The surface this binder covers on its target, a MoaD/ThiS family protein from Bacillota, spans the face of a beta sheet, a neighboring helical patch and a tail of phenylalanines and glycines. Charged side chains sit among its exposed hydrophobic ones. The binder is a helical minibinder of 87 residues.

Target sequence: MNITVKLYSVFRLEYDNYNSYNGEKGLKVDLDRNSTILDLLRMLKIDPQRVSLVRVNERIVKDYNSILSSGDTIELFPFFGGG

Starting binder sequence: SELFEGLTNKQLERVFDIMDRIFLKPLAIVVLRRSGKGKGYSLEELKAMSIDELYKLMSPEDRRIFLEIVEKEAPKVMKAALQAVRQ

Folding the sequences together gives this model.
Amino acid sequence: MNITVKLYSVFRLEYDNYNSYNGEKGLKVDLDRNSTILDLLRMLKIDPQRVSLVRVNERIVKDYNSILSSGDTIELFPFFGGG
Amino acid sequence: SELFEGLTNKQLERVFDIMDRIFLKPLAIVVLRRSGKGKGYSLEELKAMSIDELYKLMSPEDRRIFLEIVEKEAPKVMKAALQAVRQ
Repeated sequence: MNITVKLYSVFRLEYDNYNSYNGEKGLKVDLDRNSTILDLLRMLKIDPQRVSLVRVNERIVKDYNSILSSGDTIELFPFFGGG
Repeated sequence: SELFEGLTNKQLERVFDIMDRIFLKPLAIVVLRRSGKGKGYSLEELKAMSIDELYKLMSPEDRRIFLEIVEKEAPKVMKAALQAVRQ
């Protein structure tokens, strides 16, 4: 299934293929059927403890075991906290 | 998640834009000038670059130092950015 990922702040800067990343269009990601937010983070090599906020289709989602659907737009915001 | 409660999508985007402009970009310039990795750019030239361009100039060591400082200092700056956006 195909989803769009928007990486914010330091997540955007750290992305390995930075030159091909377009902030307006986001990153196109191909995931297996029934993949979760946690599976997406693992694929992107983003530690879940570094994430302050996840939005799925402009709605905040706190449960990383939530299953994603094809065509979803996922926004990942970093955590800047002291942990 | 509670930190961003009540913000519209545009306000949330502005918070991170403010973070880029008032914190990440000035810090990147400081790191590059201290390490000498500015590669002959004047201060005015560095100030004209985006945070993305500045980050690309950094060595792996510069990036590690930059990100470490961001992790330590960003909470205070984030609070100020949130206050500015909520007005």

All structures and effects on binding described here are computed predictions, not bench measurements. Each mutant is built on the template, the best design so far, which at first is the starting binder.

What happens with F4Y, K56W and F66P, given that binder Phe4 rests on target Leu53, Lys56 hydrogen bonds to target Asn19, and Phe66 grazes target Leu13? The mutant scores below the template and cannot be placed reliably on the target. Proline probably disturbs helix 4, although the other mutations may share the blame.

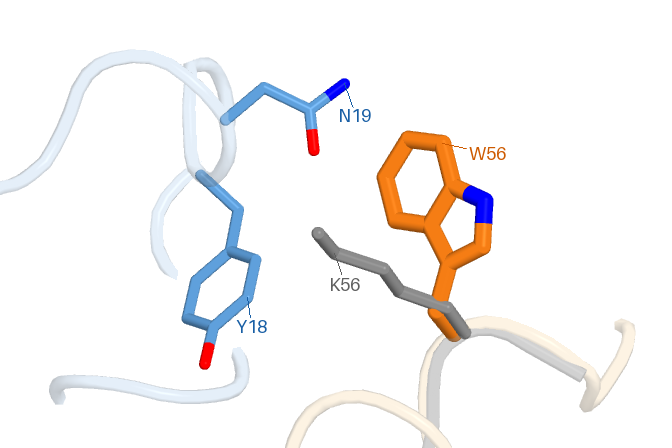
K56W, overlaid on the template's pose near target Tyr18 and Asn19, with the old side chain gray, the new one orange and target residues blue. These views use one predicted model apiece and draw its polar contacts as dashes; the discussion ignores those that don't recur across predictions.

How about E13K, L24E, K56V and V70R? Binder Glu13 sits near the like-charged target Glu75, Leu24 brushes target Ser9, Lys56 bonds to target Asn19, and Val70 lies against target Phe80. This set scores far below the template, with no dependable binding mode. Putting charges in place of hydrophobic side chains at the interface is a plausible cause.

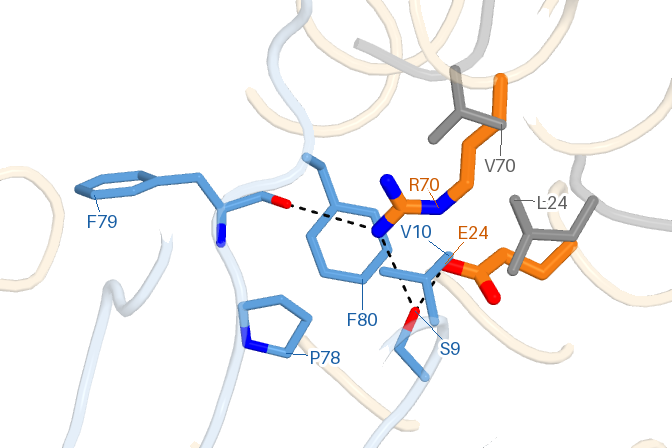
V70R and L24E, with target Ser9, Val10, Pro78, Phe79 and Phe80.

Does E71D matter, shortening a helix 4 glutamate that only skims target Phe80 and Gly81? It scores level with the template and is not kept. Binder Asp71 settles against target Gly81 and forms a backbone-to-backbone hydrogen bond with it, which apparently adds little.

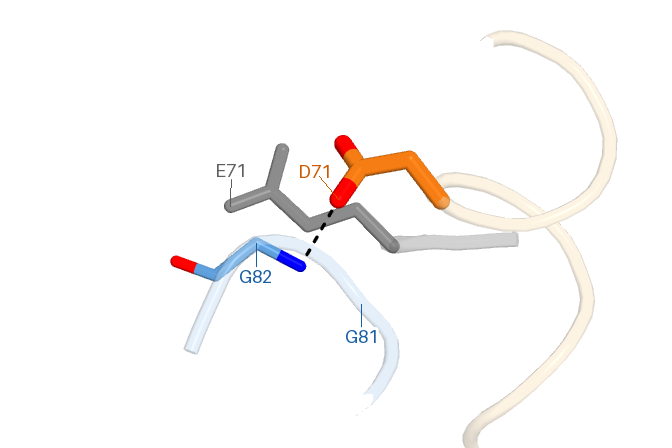
E71D beside target Gly81 and Gly82.

What do F16V, I51S and D52I do together? Binder Phe16 nestles among target Ser9, Phe77, Pro78 and Phe80. On helix 3, Ile51 touches target Leu13, while Asp52 makes a salt bridge to target Arg12 and a hydrogen bond to target Tyr18. The mutant scores below the template, and its position is uncertain. It probably loses both hydrophobic packing and charge pairing.

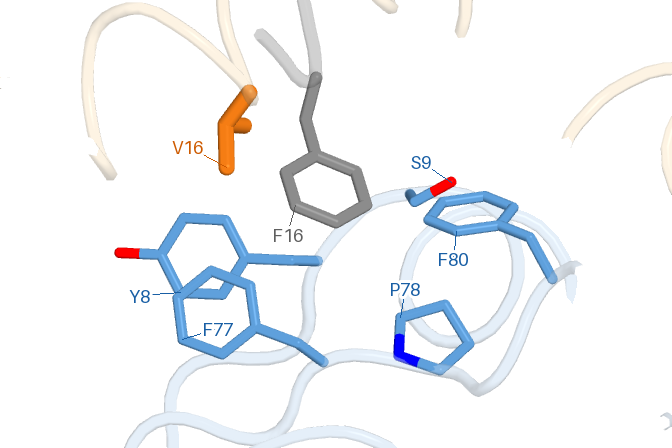
F16V among target Tyr8, Ser9, Phe77, Pro78 and Phe80.

Suppose we make E13R, D52F, K56R and E71Q, whose original side chains lie by target Glu75, Arg12, Asn19 and the tail, respectively? The result scores about even with the template, which stays. Binder Arg13 pairs with target Glu75 and bonds to target Tyr8, but approaches the positive target Arg55. Binder Phe52 trades a salt bridge for packing on target Arg12 and Leu13, and Arg56 loses the bond to target Asn19. Gains and losses may cancel.

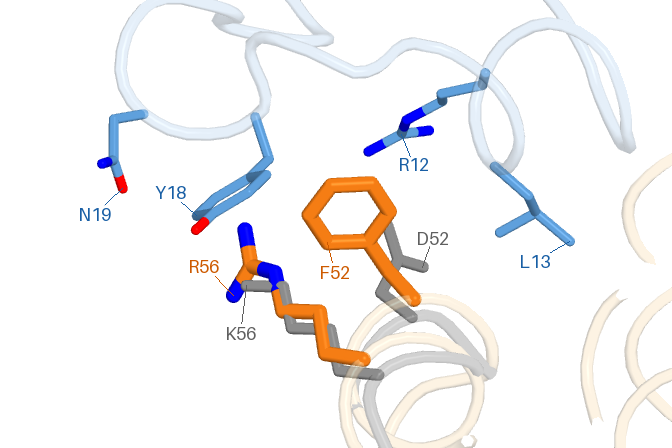
D52F and K56R, with target Arg12, Leu13, Tyr18 and Asn19.

What of F16L, P75L and M78F, hydrophobic swaps at binder positions that all touch target Phe80? They score below the template, and no trustworthy complex emerges. Shape, as well as greasiness, seems to count around this ring, though no mutation is tested alone.

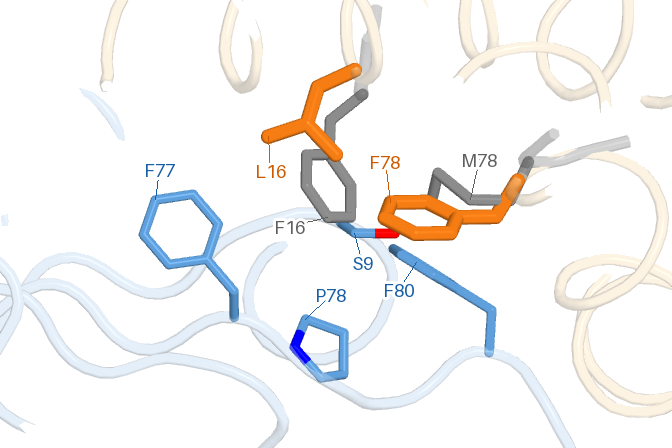
F16L and M78F, with target Ser9, Phe77, Pro78 and Phe80.

Where do N9E, F16V, D52E and K56A lead? Binder Asn9 hydrogen bonds to target Arg55 and Glu58, Phe16 covers target Phe77 and its neighbors, and Asp52 and Lys56 hold target Arg12 and Asn19. The mutant scores below the template, with its placement unresolved. Binder Glu9 may repel target Glu58, and valine probably underfills the space left by the ring.

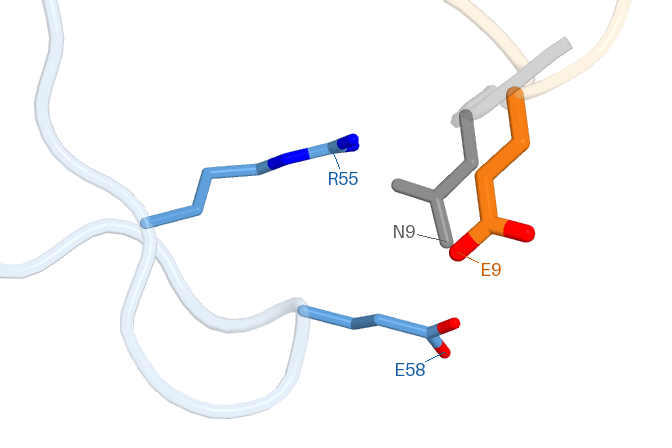
N9E, overlaid on the template's pose, with target Arg55 and Glu58.

And E13L, F16H and D52I, which replace the acid near target Glu75, the ring on target Phe77 and the partner of target Arg12? This mutant scores below the template. The binder shifts: Leu13 has no lasting contact, His16 lies on target Tyr8 and Ser9, and Ile52 touches target Arg12 without pairing its charge. Losing the packing on target Phe77, Pro78 and Phe80 likely contributes.

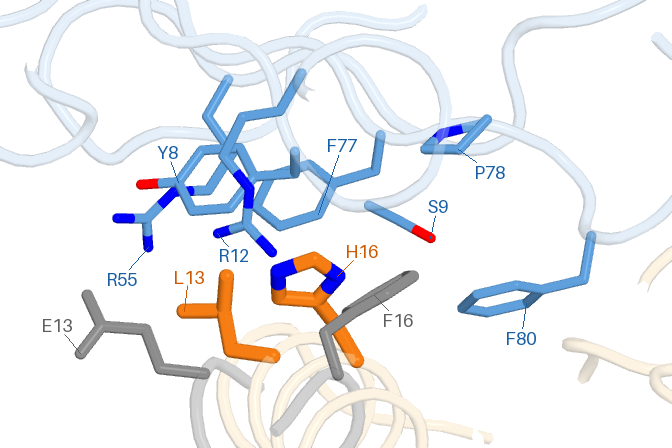
F16H and E13L, with target residues including Tyr8, Ser9, Arg55 and Phe77.

What follows from E13P, F16I, D52P and A74R, at positions facing target Glu75, Phe77, Arg12 and Phe80, respectively? The combination scores far below the template and yields no credible pose. Prolines, lacking a backbone hydrogen bond donor, may distort helices 1 and 3, and arginine may crowd the target's tail.

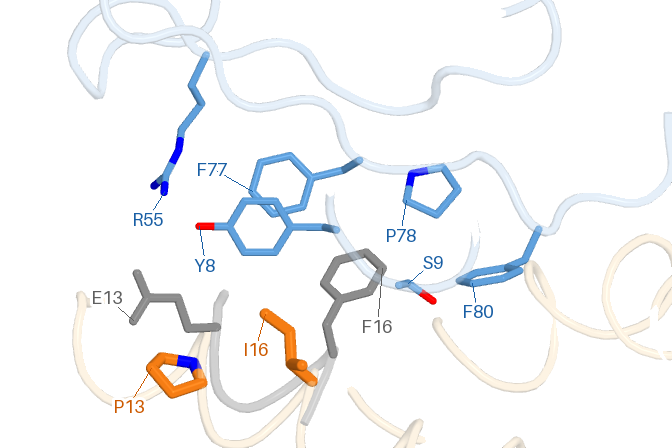
F16I and E13P, overlaid on the template's pose, with target residues including Ser9, Arg55, Phe77 and Phe80.

How do N9E, R14E and D20M fare? Binder Asn9 links target Arg55 and Glu58, Arg14 has no regular partner, and Asp20 forms a salt bridge with target Arg12. The mutant scores far below the template. Its contacts cannot be read with confidence, but an acid beside target Glu58 is again a suspect.

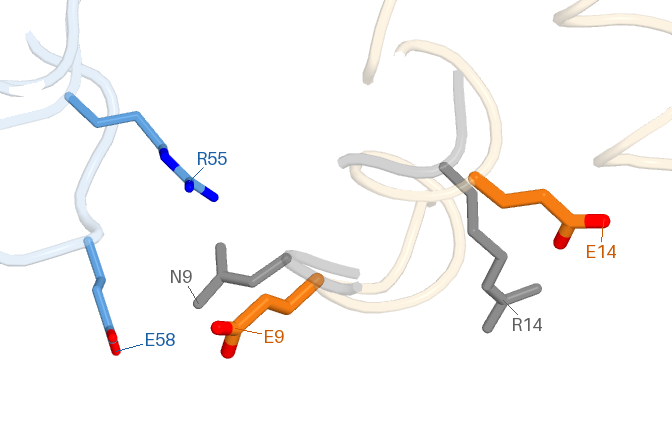
N9E and R14E, overlaid on the template's pose, with target Arg55 and Glu58.

What does E71H do, where the binder's glutamate lightly meets target Phe80 and Gly81? It scores on a par with the template and is left behind. Binder His71 hydrogen bonds to target Glu14 and Leu3 reaches target Phe79, but binder Asp20 and Leu67 let go of target Arg12 and Val10, perhaps an even trade.

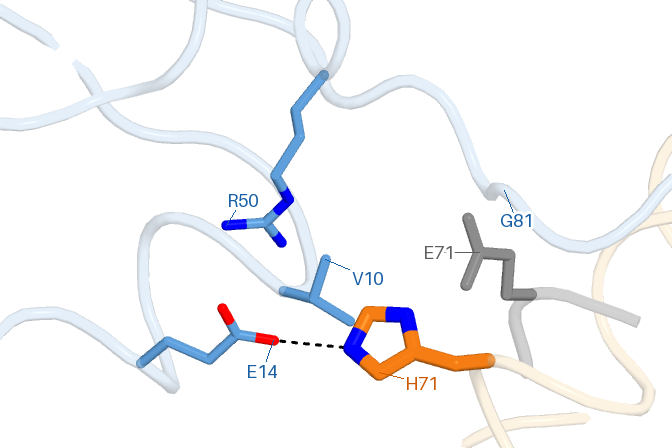
E71H, with target Val10, Glu14, Arg50 and Gly81.

What if N9E, D52E and K56E install glutamate in place of the partners of target Arg55 and Glu58, Arg12 and Tyr18, and Asn19? The mutant scores far below the template, without a settled arrangement. The added negative charge may suit this surface poorly, since it carries acids as well as arginines.

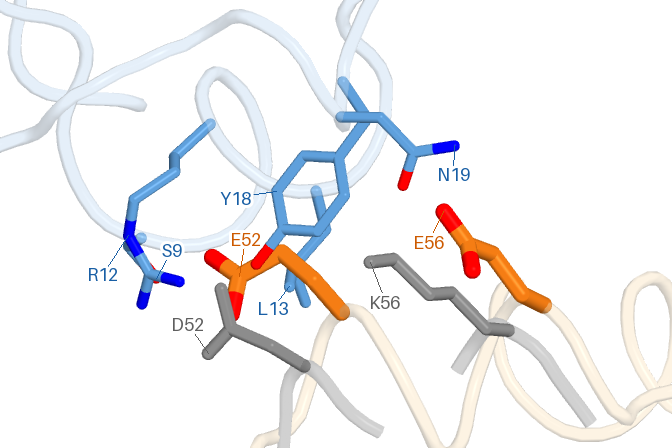
D52E and K56E, with target Ser9, Arg12, Leu13, Tyr18 and Asn19.

How does L67M compare, replacing a helix 4 leucine that leans on target Val10 and Glu14? It scores above the template. Binder Met67 keeps target Val10, while binder Phe16, Met19 and Leu24 pick up target Phe79, the first two giving up target Phe80. The flexible, unbranched methionine may let the surfaces settle together differently. L67M joins the template.

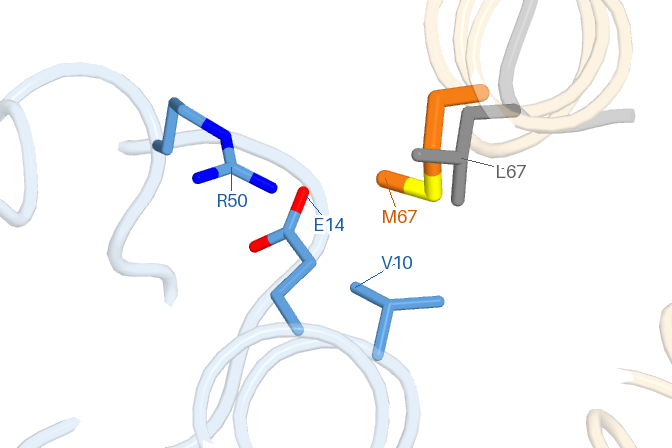
L67M beside target Val10, Glu14 and Arg50.

What comes of L12I, F16Y, V31I and E71D? In this template, binder Leu12 touches target Leu53, Arg55 and Phe77, and Phe16 touches target Phe77, Pro78 and Phe79. Binder Val31 has no stable contact, and Glu71 pairs with target Arg50. The mutant scores above the template. Binder Tyr16 packs against target Ser9, Phe77, Pro78 and Phe80 and hydrogen bonds to the Pro78 backbone. Binder Ile12 retains only target Leu53, Ile31 and Asp71 hold nothing steadily, and binder Met19, Val70 and Ala74 close around target Phe80. Keeping the ring while adding a hydroxyl is an attractive explanation, but it is not isolated. All four mutations carry forward.

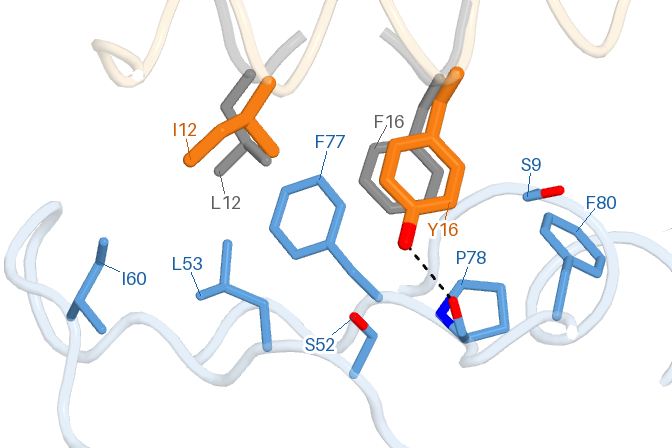
F16Y and L12I, with target residues including Ser52, Leu53, Phe77, Pro78 and Phe80.

What about I18L, K25M and A74G, when binder Ile18 and Lys25 make no persistent contact and Ala74 sits on target Phe80? Together they score above the template. Binder Leu18 and Met25 stay off the target, Gly74 scarcely reaches target Phe80, and binder Leu24 now packs against that ring. Glycine may make room, but the contacts do not clearly explain the gain. This mutant becomes the template.

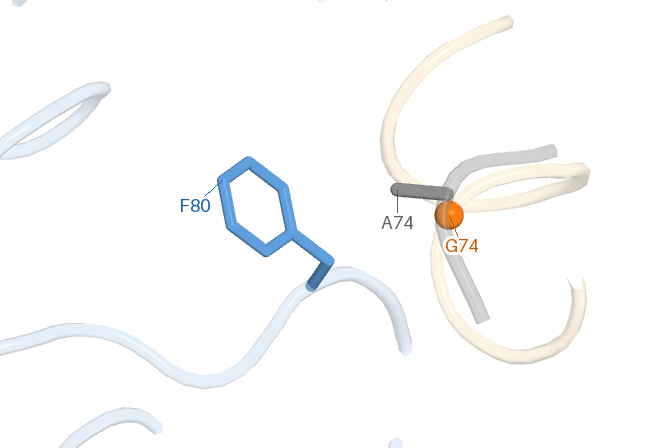
A74G next to target Phe80.

What is the effect of D52V alone, replacing the aspartate that lies against target Arg12 and pairs with its charge? It scores below the template. Binder Val52 makes only glancing contact with target Arg12 and Leu13, and a renewed salt bridge from binder Asp20 to that arginine does not compensate. Since phenylalanine is tolerated here in an earlier combination, valine may fall short by supplying neither charge pairing nor broad packing.

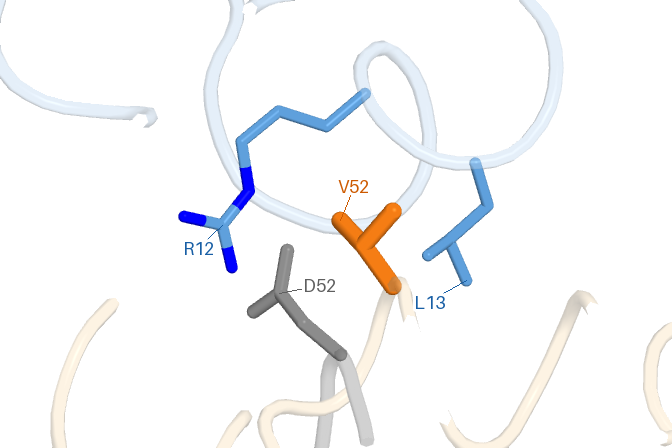
D52V beside target Arg12 and Leu13.

How do I12F, K56Y and F66I turn out, at binder positions resting on target Leu53, Tyr18 and Leu13, respectively? They score far below the template. Binder Phe12 adds target Phe77 and Ile66 keeps target Leu13, but Tyr56 leaves target Tyr18, and binder Leu3 and Phe4 lose target Phe79 and Leu53. The bulk at position 12 may displace the binder's N-terminal loop.

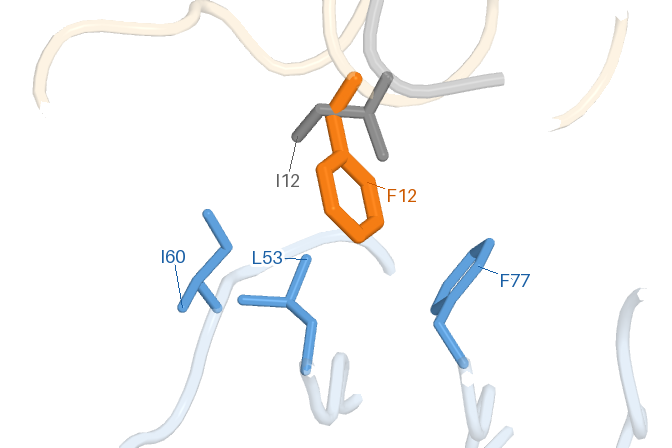
I12F, with target Leu53, Ile60 and Phe77.

What would you expect from E13Y, D71Q and G74F? Binder Glu13 now forms a salt bridge with target Arg55 while remaining near target Glu75, and Asp71 and Gly74 just brush the target's tail. The mutant scores far below the template. Binder Tyr13 packs on target Tyr8 and Phe77 and hydrogen bonds to target Arg55 and Glu75. Binder Gln71 and Phe74 reach target Phe80, but Tyr16 and Met19 lose it, and Asn9 loses its bond to the target Glu58 backbone. The new contacts seem to displace more valuable ones.

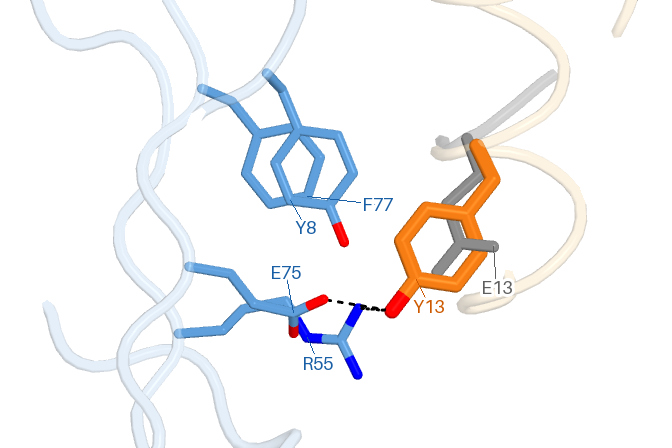
E13Y among target Tyr8, Arg55, Glu75 and Phe77.

The best design carries L12I, F16Y, I18L, K25M, V31I, L67M, E71D and A74G. It scores far above the starting binder, and its interface is predicted with confidence.

Final binder sequence: SELFEGLTNKQIERVYDLMDRIFLMPLAIVILRRSGKGKGYSLEELKAMSIDELYKLMSPEDRRIFMEIVDKEGPKVMKAALQAVRQ

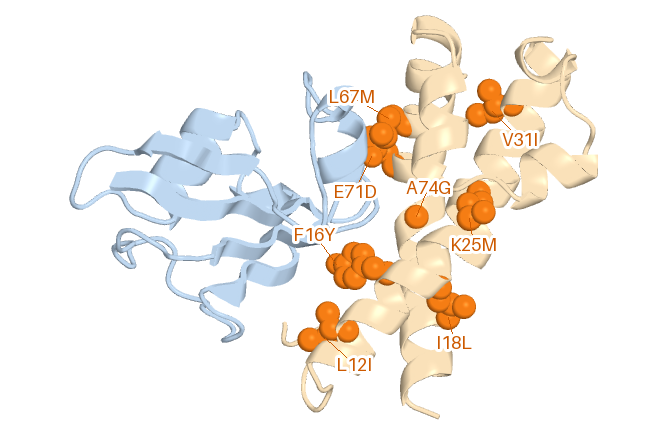
The whole final complex, with the target pale blue, the binder pale orange and side chains that differ from the start as orange spheres.

What, then, does this target want? The predictions favor a six-membered aromatic ring at binder position 16, best represented by tyrosine, which in the final model packs among target Ser9, Phe77, Pro78 and Phe80 and hydrogen bonds to target Ser52 and the Pro78 backbone. They favor a hydrophobic cradle for target Phe80, built from binder Met19, Leu24, Val70, Pro75 and Met78, with a small residue at 74. Binder Phe4 and Ile12 cover target Leu53, and binder Ile51, Tyr55 and Phe66 cover target Leu13. Methionine at 67, against target Val10, is the one improvement shown in isolation.

Among polar binder residues, the predictions favor a neutral Asn9 between target Arg55 and Glu58, and Asp52 opposite target Arg12, while position 71 tolerates several side chains. They disfavor valine at 52. On the weaker evidence of combined mutations, they also disfavor prolines introduced into helices, glutamate at 9, aliphatic residues or histidine at 16, and arginine or extra bulk at positions 70 and 74 beside target Phe80.